The starting design, a 124-residue nanobody (VHH), had no reliably predicted position on its target, a GIY-YIG domain-containing protein from Nitrososphaerota. All structures and outcomes described here were computed, and none was measured in an assay.

Target sequence: MELLDDKMRVWLESAKFVKPNPGVYVLYNRSKHPIYIGETSNLEETFTKYVDTDFEDNECMKKTQYYQRVFEDNPKELQLQLIEQFRNETNELPSCNSEIKVETR

Starting binder sequence: QVQLVESVGGLVQPGDSLRLSCAASGPHVRLLSMAWFRQVPGKEREFVSHISYRGSTNYADSVEGRFTISRDSAKRTVYLQMNTLAPEDTAAYYCAAVLLKPSSPERPSSYVSWGQGTLVTVSS

The two are predicted to dock like this:
């Protein structure tokens, strides 16, 4: 289930090359099921931290195999609306959103 | 939050053309995927056409080749150009929207925001 109308990218191949733009991103497991909807003021900074620290050793987020992203100047508002849209469609949060507090701002 | 306003519909004759518009306002308008549905009284809403926020388009078989969905450069207004209209196209037409990508572009339940509808009548 793809949440963005954008190219599904392989995490190991391209996460380090994302541009330093604000935006929303979706992480996917091996089955291409969404596991996390995130936002950041700097995609490059956030993704580099995830790569360098192996998602801060988070067991849920370590399952990431693919991602999508969209650039957006107000990423927090978009993230919240996309999470609500996902919940209304599936009656669930993405597995890693329910287990991980979002601390970026 | 997102508000959709359809243009006035009309009464036309078979073979005529009509263009509908749907103006979106609210947050993240440029990231809306939008669609047209239509409904005849006593029947369920029927998919007509979809345009993704990136510009890709889908059409119902019954309108493909006759109807065209498009969007202005500011991404606030979506149009439905309806050519070669026939009496079976008579319906209330509804604009619908969802952020980014619907789970199924042809299902009404995939859309969050809806216009109030506009009547198109093709005389027999």
């Amino acid at each position: 289930m793809e949440l963005l109308d954008d190219k599904m990218r392989v995490w190991l191949e391209s996460a380090k090359f994302v541009k330093p733009n604000p935006g929303v991103y979706v992480l996917y497991n091996r089955s291409k099921h969404p596991i996390y909807i995130g936002e950041t003021s700097n995609l490059e900074e956030t993704f580099t931290k995830y790569v360098d620290t192996d998602f801060e050793d988070n067991e849920c987020m370590k399952k990431t195999q693919y991602y999508q992203r969209v650039f957006e100047d107000n990423p927090k508002e978009l993230q919240l609306q996309l999470i609500e849209q996902f919940r209304n469609e599936t009656n669930e949060l993405p597995s890693c959103n329910s287990e991980i507090k979002v601390e970026t701002r | 939050q997102v508000q959709l306003v359809e243009s006035v519909g009309g009464l036309v004759q078979p073979g005529d053309s009509l263009r509908l518009s749907c103006a979106a306002s609210g947050p993240h308008v440029r990231l809306l995927s939008m669609a047209w549905f239509r409904q005849v009284p006593g029947k369920e809403r029927e998919f007509v056409s979809h345009i993704s926020y990136r510009g890709s388009t889908n059409y119902a078989d019954s309108v493909e080749g006759r109807f065209t969905i498009s969007r202005d450069s500011a991404k606030r207004t979506v149009y439905l150009q309806m050519n070669t209209l026939a009496p079976e196209d008579t319906a209330a037409y509804y604009c619908a929207a969802v952020l980014l990508k619907p789970s199924s572009p042809e299902r009404p339940s995939s859309y969050v925001s809806w216009g109030q509808g506009t009547l198109v009548t093709v005389s027999s």

Residues were numbered sequentially along each chain, not by an antibody scheme. Each design was made from, and compared with, the best one so far, termed the incumbent.

Design 1, with Arg30→Lys and Leu31→Tyr in the binder's CDR1, was classified as reducing predicted affinity. It kept the positive charge at position 30 and put a larger, aromatic side chain at 31. Neither it nor the starting design could be placed with confidence, so no contact explained the decline.

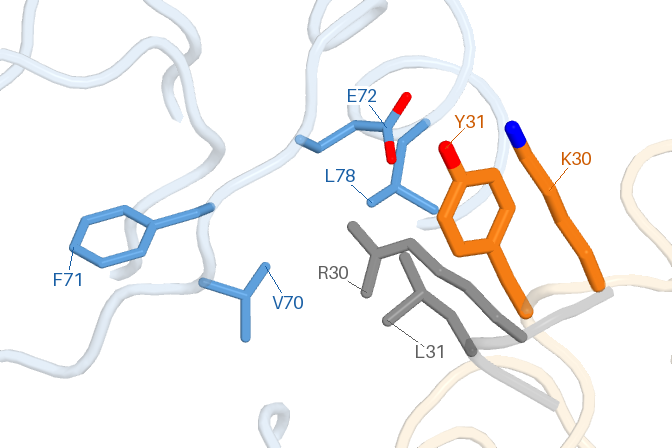
Binder Leu31→Tyr and Arg30→Lys near target Val70, Phe71, Glu72 and Leu78, with old side chains gray, new ones orange and target residues blue. The close-ups each come from a single predicted structure, whose polar contacts are dashed; the text counts only contacts that most of the models share.

Design 2, bearing Leu31→Phe in CDR1, Arg54→Pro in CDR2 and Ser110→Arg in CDR3, was predicted to underperform the incumbent. Its placement remained unresolved. Proline removed a charge and may have constrained CDR2, but its effect could not be separated from the others.

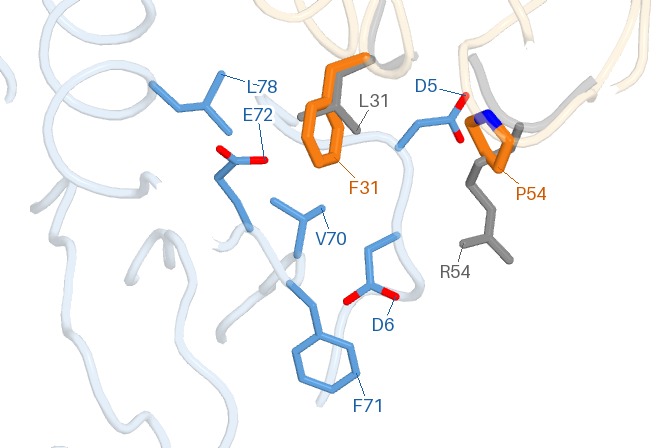
Binder Leu31→Phe and Arg54→Pro with target Asp5, Asp6, Val70 and Leu78.

For design 3, carrying Pro27→Thr and Arg30→Ser in CDR1 and Val98→Ile in CDR3, modelled association was disfavored relative to the incumbent. Two small hydroxyl side chains and a slightly larger aliphatic one produced no defined interface from which to read a cause.

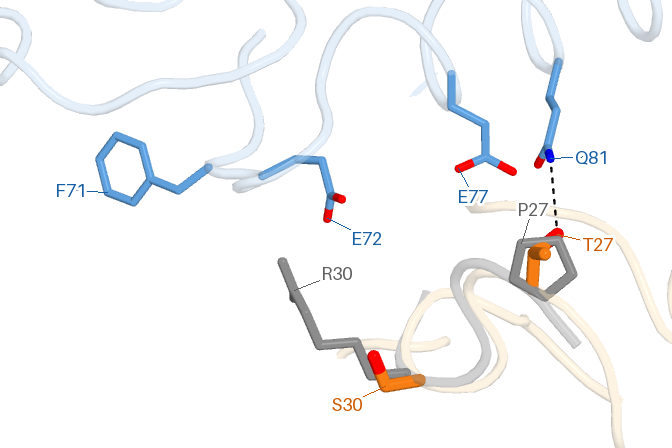
Binder Pro27→Thr and Arg30→Ser with target Phe71, Glu72, Glu77 and Gln81.

In design 4, Ser103→Gly alone was predicted to leave a poorer binder. Removing this CDR3 side chain allowed more backbone freedom but did not settle the nanobody on the target. The starting design remained the incumbent.

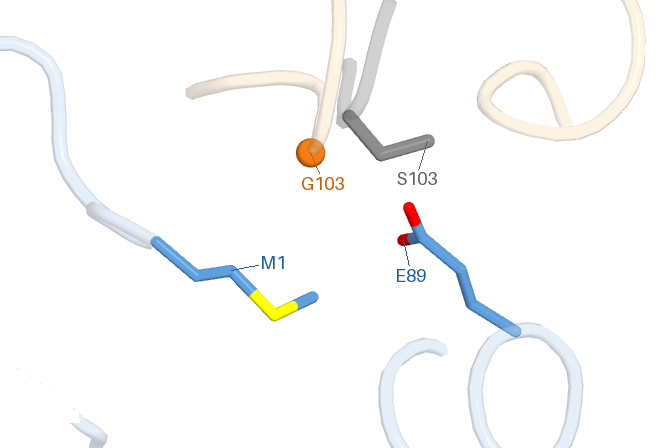
Binder Ser103→Gly with target Met1 and Glu89.

With His28→Leu, Leu100→His and Ser103→Gly applied in design 5, binding was expected to strengthen. A defined interface emerged where there had been none. In CDR1, Leu28 lay against Glu77, Leu78 and Gln81 of a target helix. In CDR3, His100 rested on target Leu4, Val70 and Leu78 and hydrogen-bonded to the backbone of target Asp5, while Gly103 grazed target Met1 and Glu89.

Leucine plausibly suited the nonpolar portions of the helix side chains, and histidine offered both a packing surface and a hydrogen bond that a leucine side chain could not make. Neither was tested alone, although the earlier result for Ser103→Gly suggested that glycine was not sufficient. All three substitutions were carried forward.

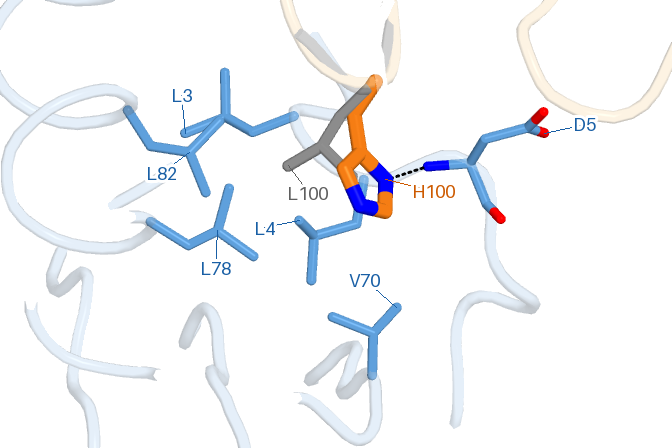
Binder Leu100→His with target Leu4, Asp5, Val70 and Leu78.

Design 6, with Arg30→Ile and Ser110→Leu, registered a large drop in predicted affinity. In the incumbent, binder Arg30 formed a salt bridge with target Glu72, and binder Ser110 a hydrogen bond with target Glu89. Aliphatic side chains could supply neither, which may explain why the complex was no longer well defined.

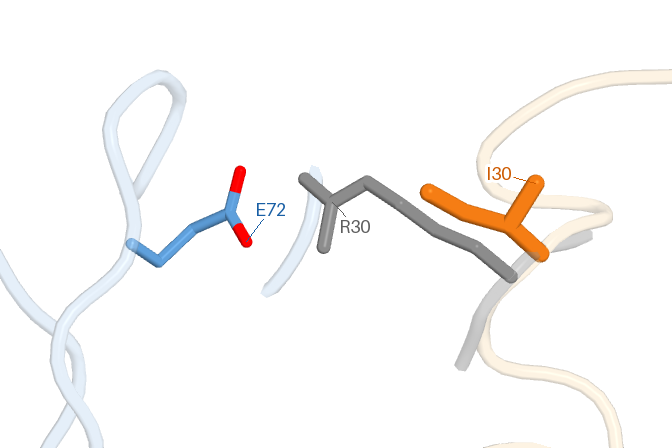
Binder Arg30→Ile with target Glu72.

Design 7, combining Leu31→Ile, Tyr53→Glu and Leu99→Met, was classified as strongly reducing predicted affinity. Binder Leu31 had contacted target Leu78, binder Tyr53 had lain against target Asp5, and binder Leu99 had met target Gln81 while its backbone bonded to target Gln85. The variant could not be placed reliably. Repulsion between the new glutamate and target Asp5 was one possible cause, and altered packing along the helix another.

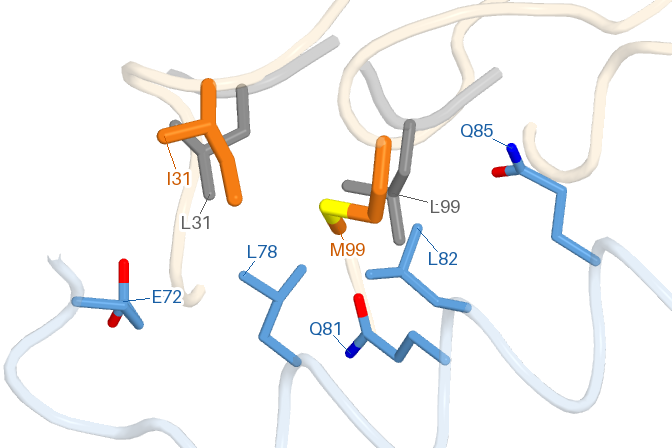
Binder Leu99→Met and Leu31→Ile with target Leu78, Gln81 and Gln85.

Design 8, bearing only Val98→Lys, fell far short of the incumbent in the prediction. The valine had nestled against target Gln85, and with lysine the binding geometry became uncertain. This position apparently suited a compact, nonpolar side chain better than a long, charged one.

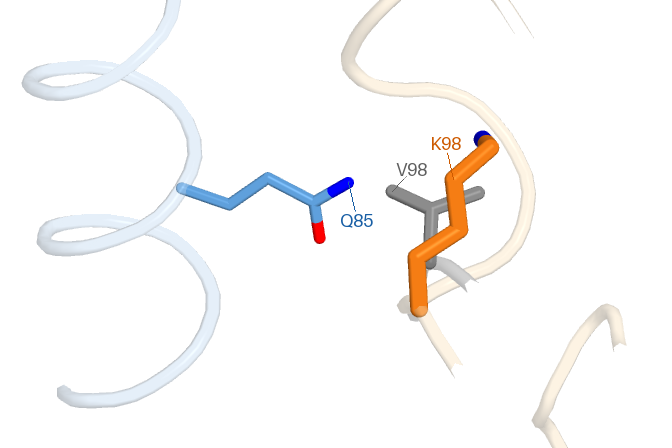
Binder Val98→Lys with target Gln85.

For design 9, carrying Leu28→Pro, His100→Phe and Lys101→Arg, computed association was less favorable than for the incumbent. Binder Leu28 had engaged the target helix, and binder Lys101 had lain along target Glu2 and Leu4, forming a salt bridge with the former. Phenylalanine retained a ring but could not reproduce histidine's hydrogen bond to the target Asp5 backbone. With no dependable structure, the contributions remained unresolved.

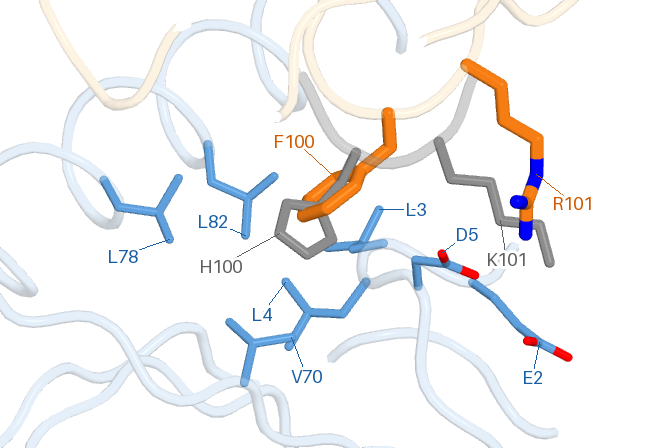
Binder His100→Phe and Lys101→Arg with target Glu2, Leu4, Asp5 and Leu78.

In design 10, His100→Asn, Ser104→Pro and Ser109→Ala were predicted to leave a much poorer binder. Both serines had only brushed target Glu89, whereas the histidine had provided packing and a hydrogen bond. The variant lacked a clear placement, perhaps because asparagine covered less of target Leu4, Val70 and Leu78, or because proline reshaped CDR3.

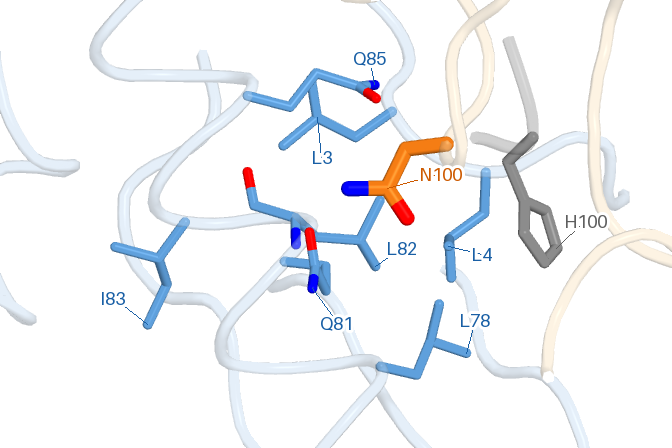
Binder His100→Asn, laid onto the earlier design's pose, with target Leu3, Leu4, Leu78 and Leu82.

With Leu28→Tyr applied alone in design 11, binding was expected to weaken sharply. Leucine had fitted against target Glu77, Leu78 and Gln81, and no reliable interface survived its replacement. The longer, rigid phenol side chain was probably a poor match for this helix surface.

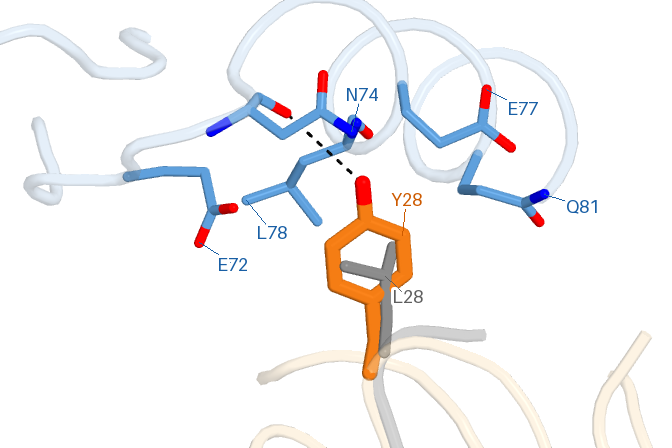
Binder Leu28→Tyr with target Glu77, Leu78 and Gln81.

Design 12, with Tyr53→Glu, Arg54→His and Gly103→Ile, was marked far down in predicted affinity. Binder Tyr53 and Arg54 had both contacted target Asp5, the arginine also bonding to its backbone, and binder Gly103 had lightly touched target Met1 and Glu89. The new arrangement was uncertain. A more negative CDR2 likely suited the aspartate poorly, and isoleucine may have crowded or stiffened CDR3.

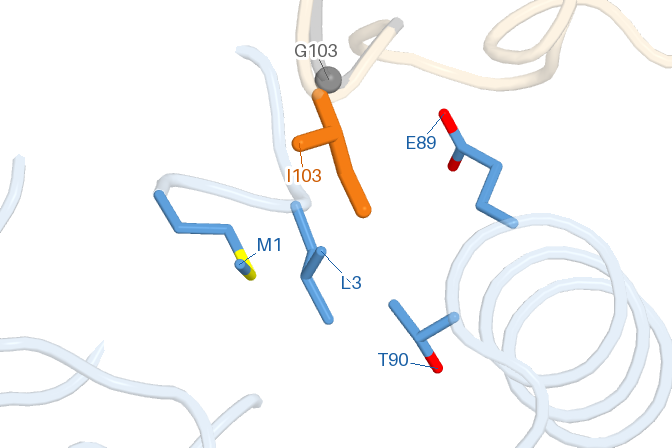
Binder Gly103→Ile with target Met1, Leu3, Glu89 and Thr90.

Design 13, pairing Arg30→Tyr with Ser52→Asp, was classified as greatly reducing predicted affinity. It removed the charge that had paired with target Glu72 and added a carboxylate where serine had just reached target Asp5. Either could have worsened the electrostatic match, although no trustworthy placement was available to confirm this.

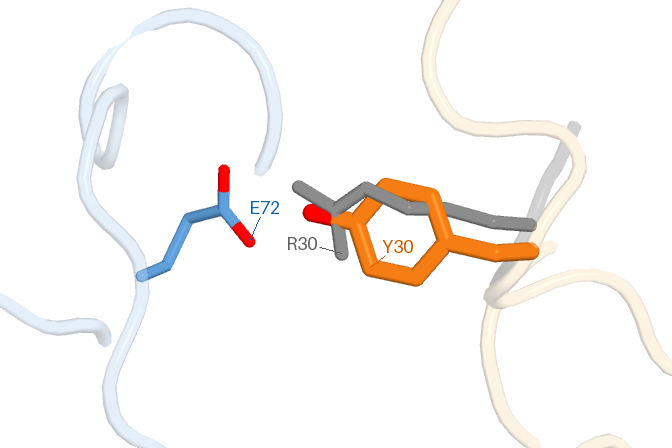
Binder Arg30→Tyr, laid onto the earlier design's pose, with target Glu72.

Design 14, bearing Leu99→Val, was predicted to outperform the incumbent. Like leucine, valine sat against target Gln81 and bonded through its backbone to target Gln85, so the local contacts did not explain the gain. Elsewhere, binder Arg54 acquired a salt bridge with target Asp6, suggesting that the shorter, β-branched residue subtly adjusted how the nanobody sat. The substitution was retained.

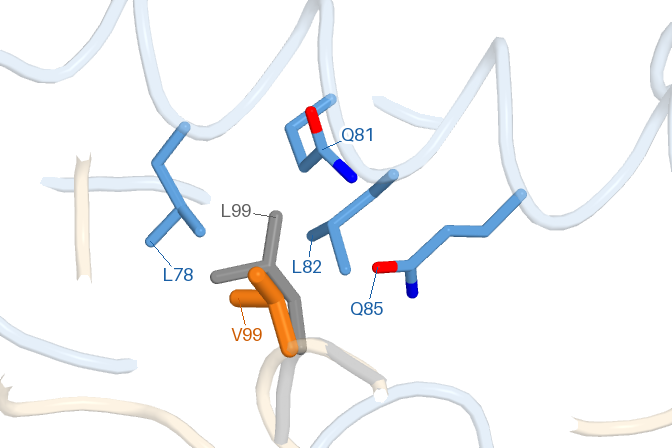
Binder Leu99→Val with target Leu78, Gln81, Leu82 and Gln85.

For design 15, carrying Val29→Ser and Arg30→His, modelled association was strongly favored over the incumbent. Binder position 29 made no consistent target contact before or after. Binder Arg30 had no steady partner in design 14, and histidine only skimmed target Glu72.

Farther away, the backbone of binder Tyr53 gained a hydrogen bond to target Asp5. Meanwhile, binder His100 and Val112 lost their packing against target Val70 and Gln85, respectively, and binder Lys101 lost its salt bridge with target Glu2. These shifts did not readily explain so large a gain, and an indirect effect through CDR1 conformation was possible. Both substitutions were carried forward.

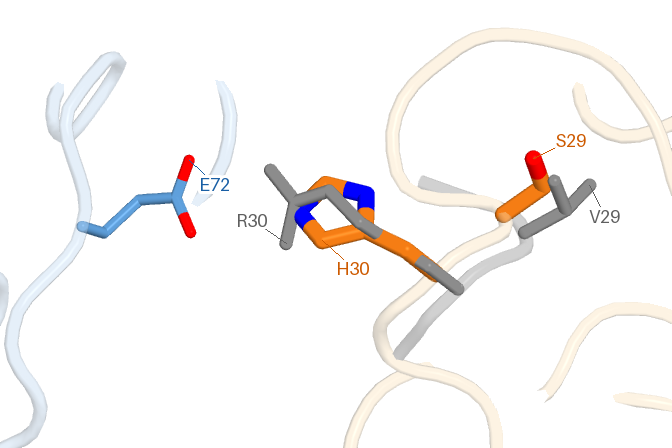
Binder Arg30→His and Val29→Ser with target Glu72.

In design 16, Leu28→Pro, Gly103→Ser and Ser110→Gly were predicted to leave a far poorer binder. Proline kept contact with target Gln81 but no longer reached target Glu77 or Leu78. Binder Ser103 packed against and hydrogen-bonded to target Glu89, replacing glycine's backbone bond, whereas binder position 110 lost its hydrogen bond to that glutamate.

The contacts lost in design 15 returned, but binder Val99 parted from target Gln81, binder Lys101 parted from target Asp5, and binder Arg107 lost its salt bridge with target Glu89. The reduced hold along the helix seemingly outweighed what was regained.

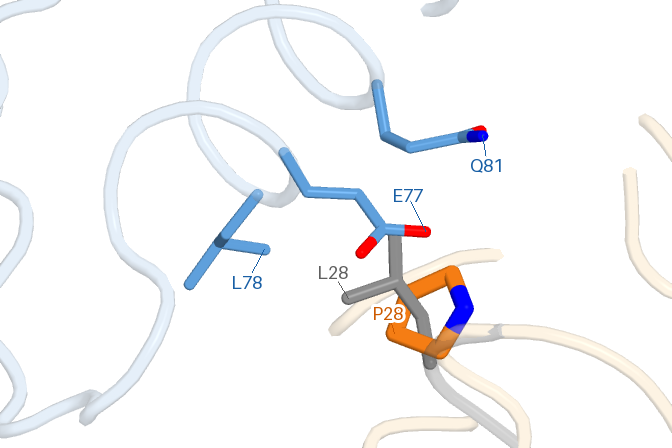
Binder Leu28→Pro with target Glu77, Leu78 and Gln81.

With Ser52→Asp, Lys101→Arg and Ser109→Tyr applied in design 17, binding was expected to weaken greatly. In the incumbent, binder Ser52 hydrogen-bonded to target Asp5, binder Lys101 lay across target Glu2, Leu4 and Asp5, and the backbone of binder Ser109 bonded to target Asn88. The variant had no settled orientation. Opposing aspartates offered a plausible cause, as in design 13, though the added CDR3 bulk could also have contributed.

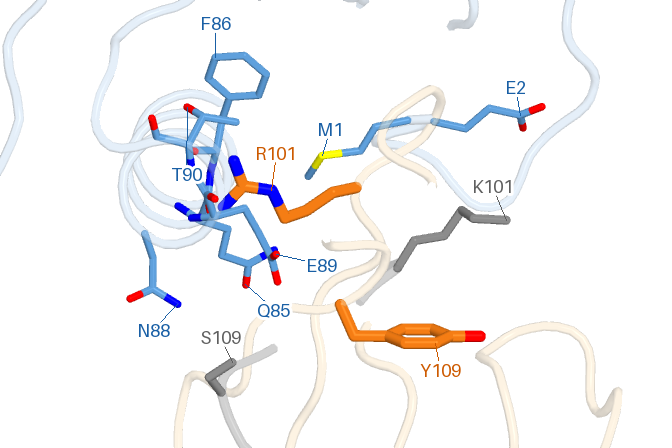
Binder Lys101→Arg and Ser109→Tyr, laid onto the earlier design's pose, with target Glu2, Asn88 and Glu89.

Design 18, with Pro27→Leu, His30→Arg and Val99→Glu, registered a steep fall in predicted affinity. Binder Pro27 and His30 had made only glancing contact with target Glu77 and Glu72, respectively, while binder Val99 had engaged target Gln81 and Gln85. A charge at that packed position was probably costly, but the variant could not be positioned reliably and no substitution was isolated.

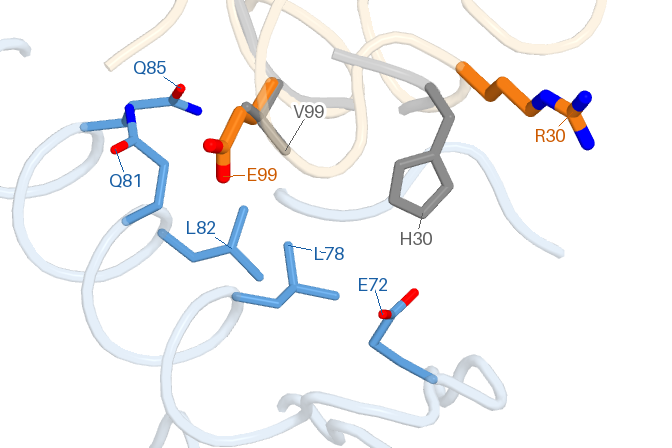
Binder Val99→Glu and His30→Arg, laid onto the earlier design's pose, with target Glu72, Gln81 and Gln85.

Design 15 was the best overall, carrying His28→Leu, Val29→Ser, Arg30→His, Leu99→Val, Leu100→His and Ser103→Gly. It was predicted to bind far better than the starting design, through a confidently modelled interface.

Final binder sequence: QVQLVESVGGLVQPGDSLRLSCAASGPLSHLLSMAWFRQVPGKEREFVSHISYRGSTNYADSVEGRFTISRDSAKRTVYLQMNTLAPEDTAAYYCAAVVHKPGSPERPSSYVSWGQGTLVTVSS

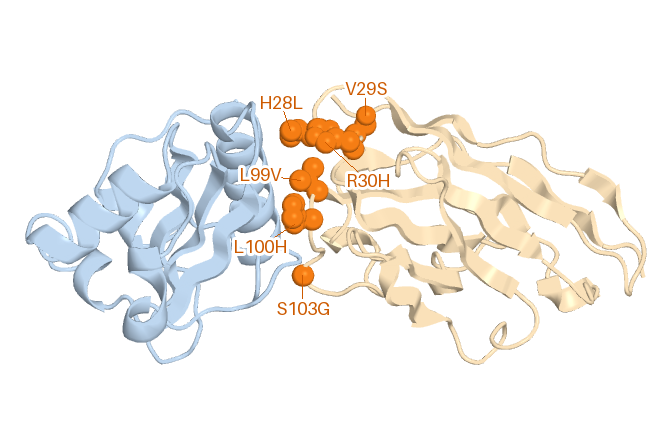
The whole final complex, with the target pale blue, the binder pale orange and side chains that differ from the start as orange spheres.

Overall, the predictions favored a binder that engaged both the target's helical surface from Glu77 to Glu89 and its acidic N-terminal loop. Around target Leu78, Gln81 and Gln85, they favored modest aliphatic side chains: leucine at binder positions 28 and 31, and valine at 98 and 99. Target Asn88 and Glu89 took polar partners, namely the backbones of binder Gly103 and Ser109, the hydroxyl of Ser110 and the charge of Arg107. The target loop, centered on Asp5, was met by a small hydroxyl at binder position 52, an aromatic ring at 53, basic residues at 54 and 101, and a histidine at 100 that both packed and hydrogen-bonded. Binder Ser29 and His30 were favored as a pair despite little direct contact.

The clearest changes to avoid in the binder, each tested alone, were tyrosine at 28 and lysine at 98. On the less specific evidence of combined substitutions, the predictions also disfavored acidic residues at 52, 53 and 99, proline at 28, and replacement of His100 or Ser110.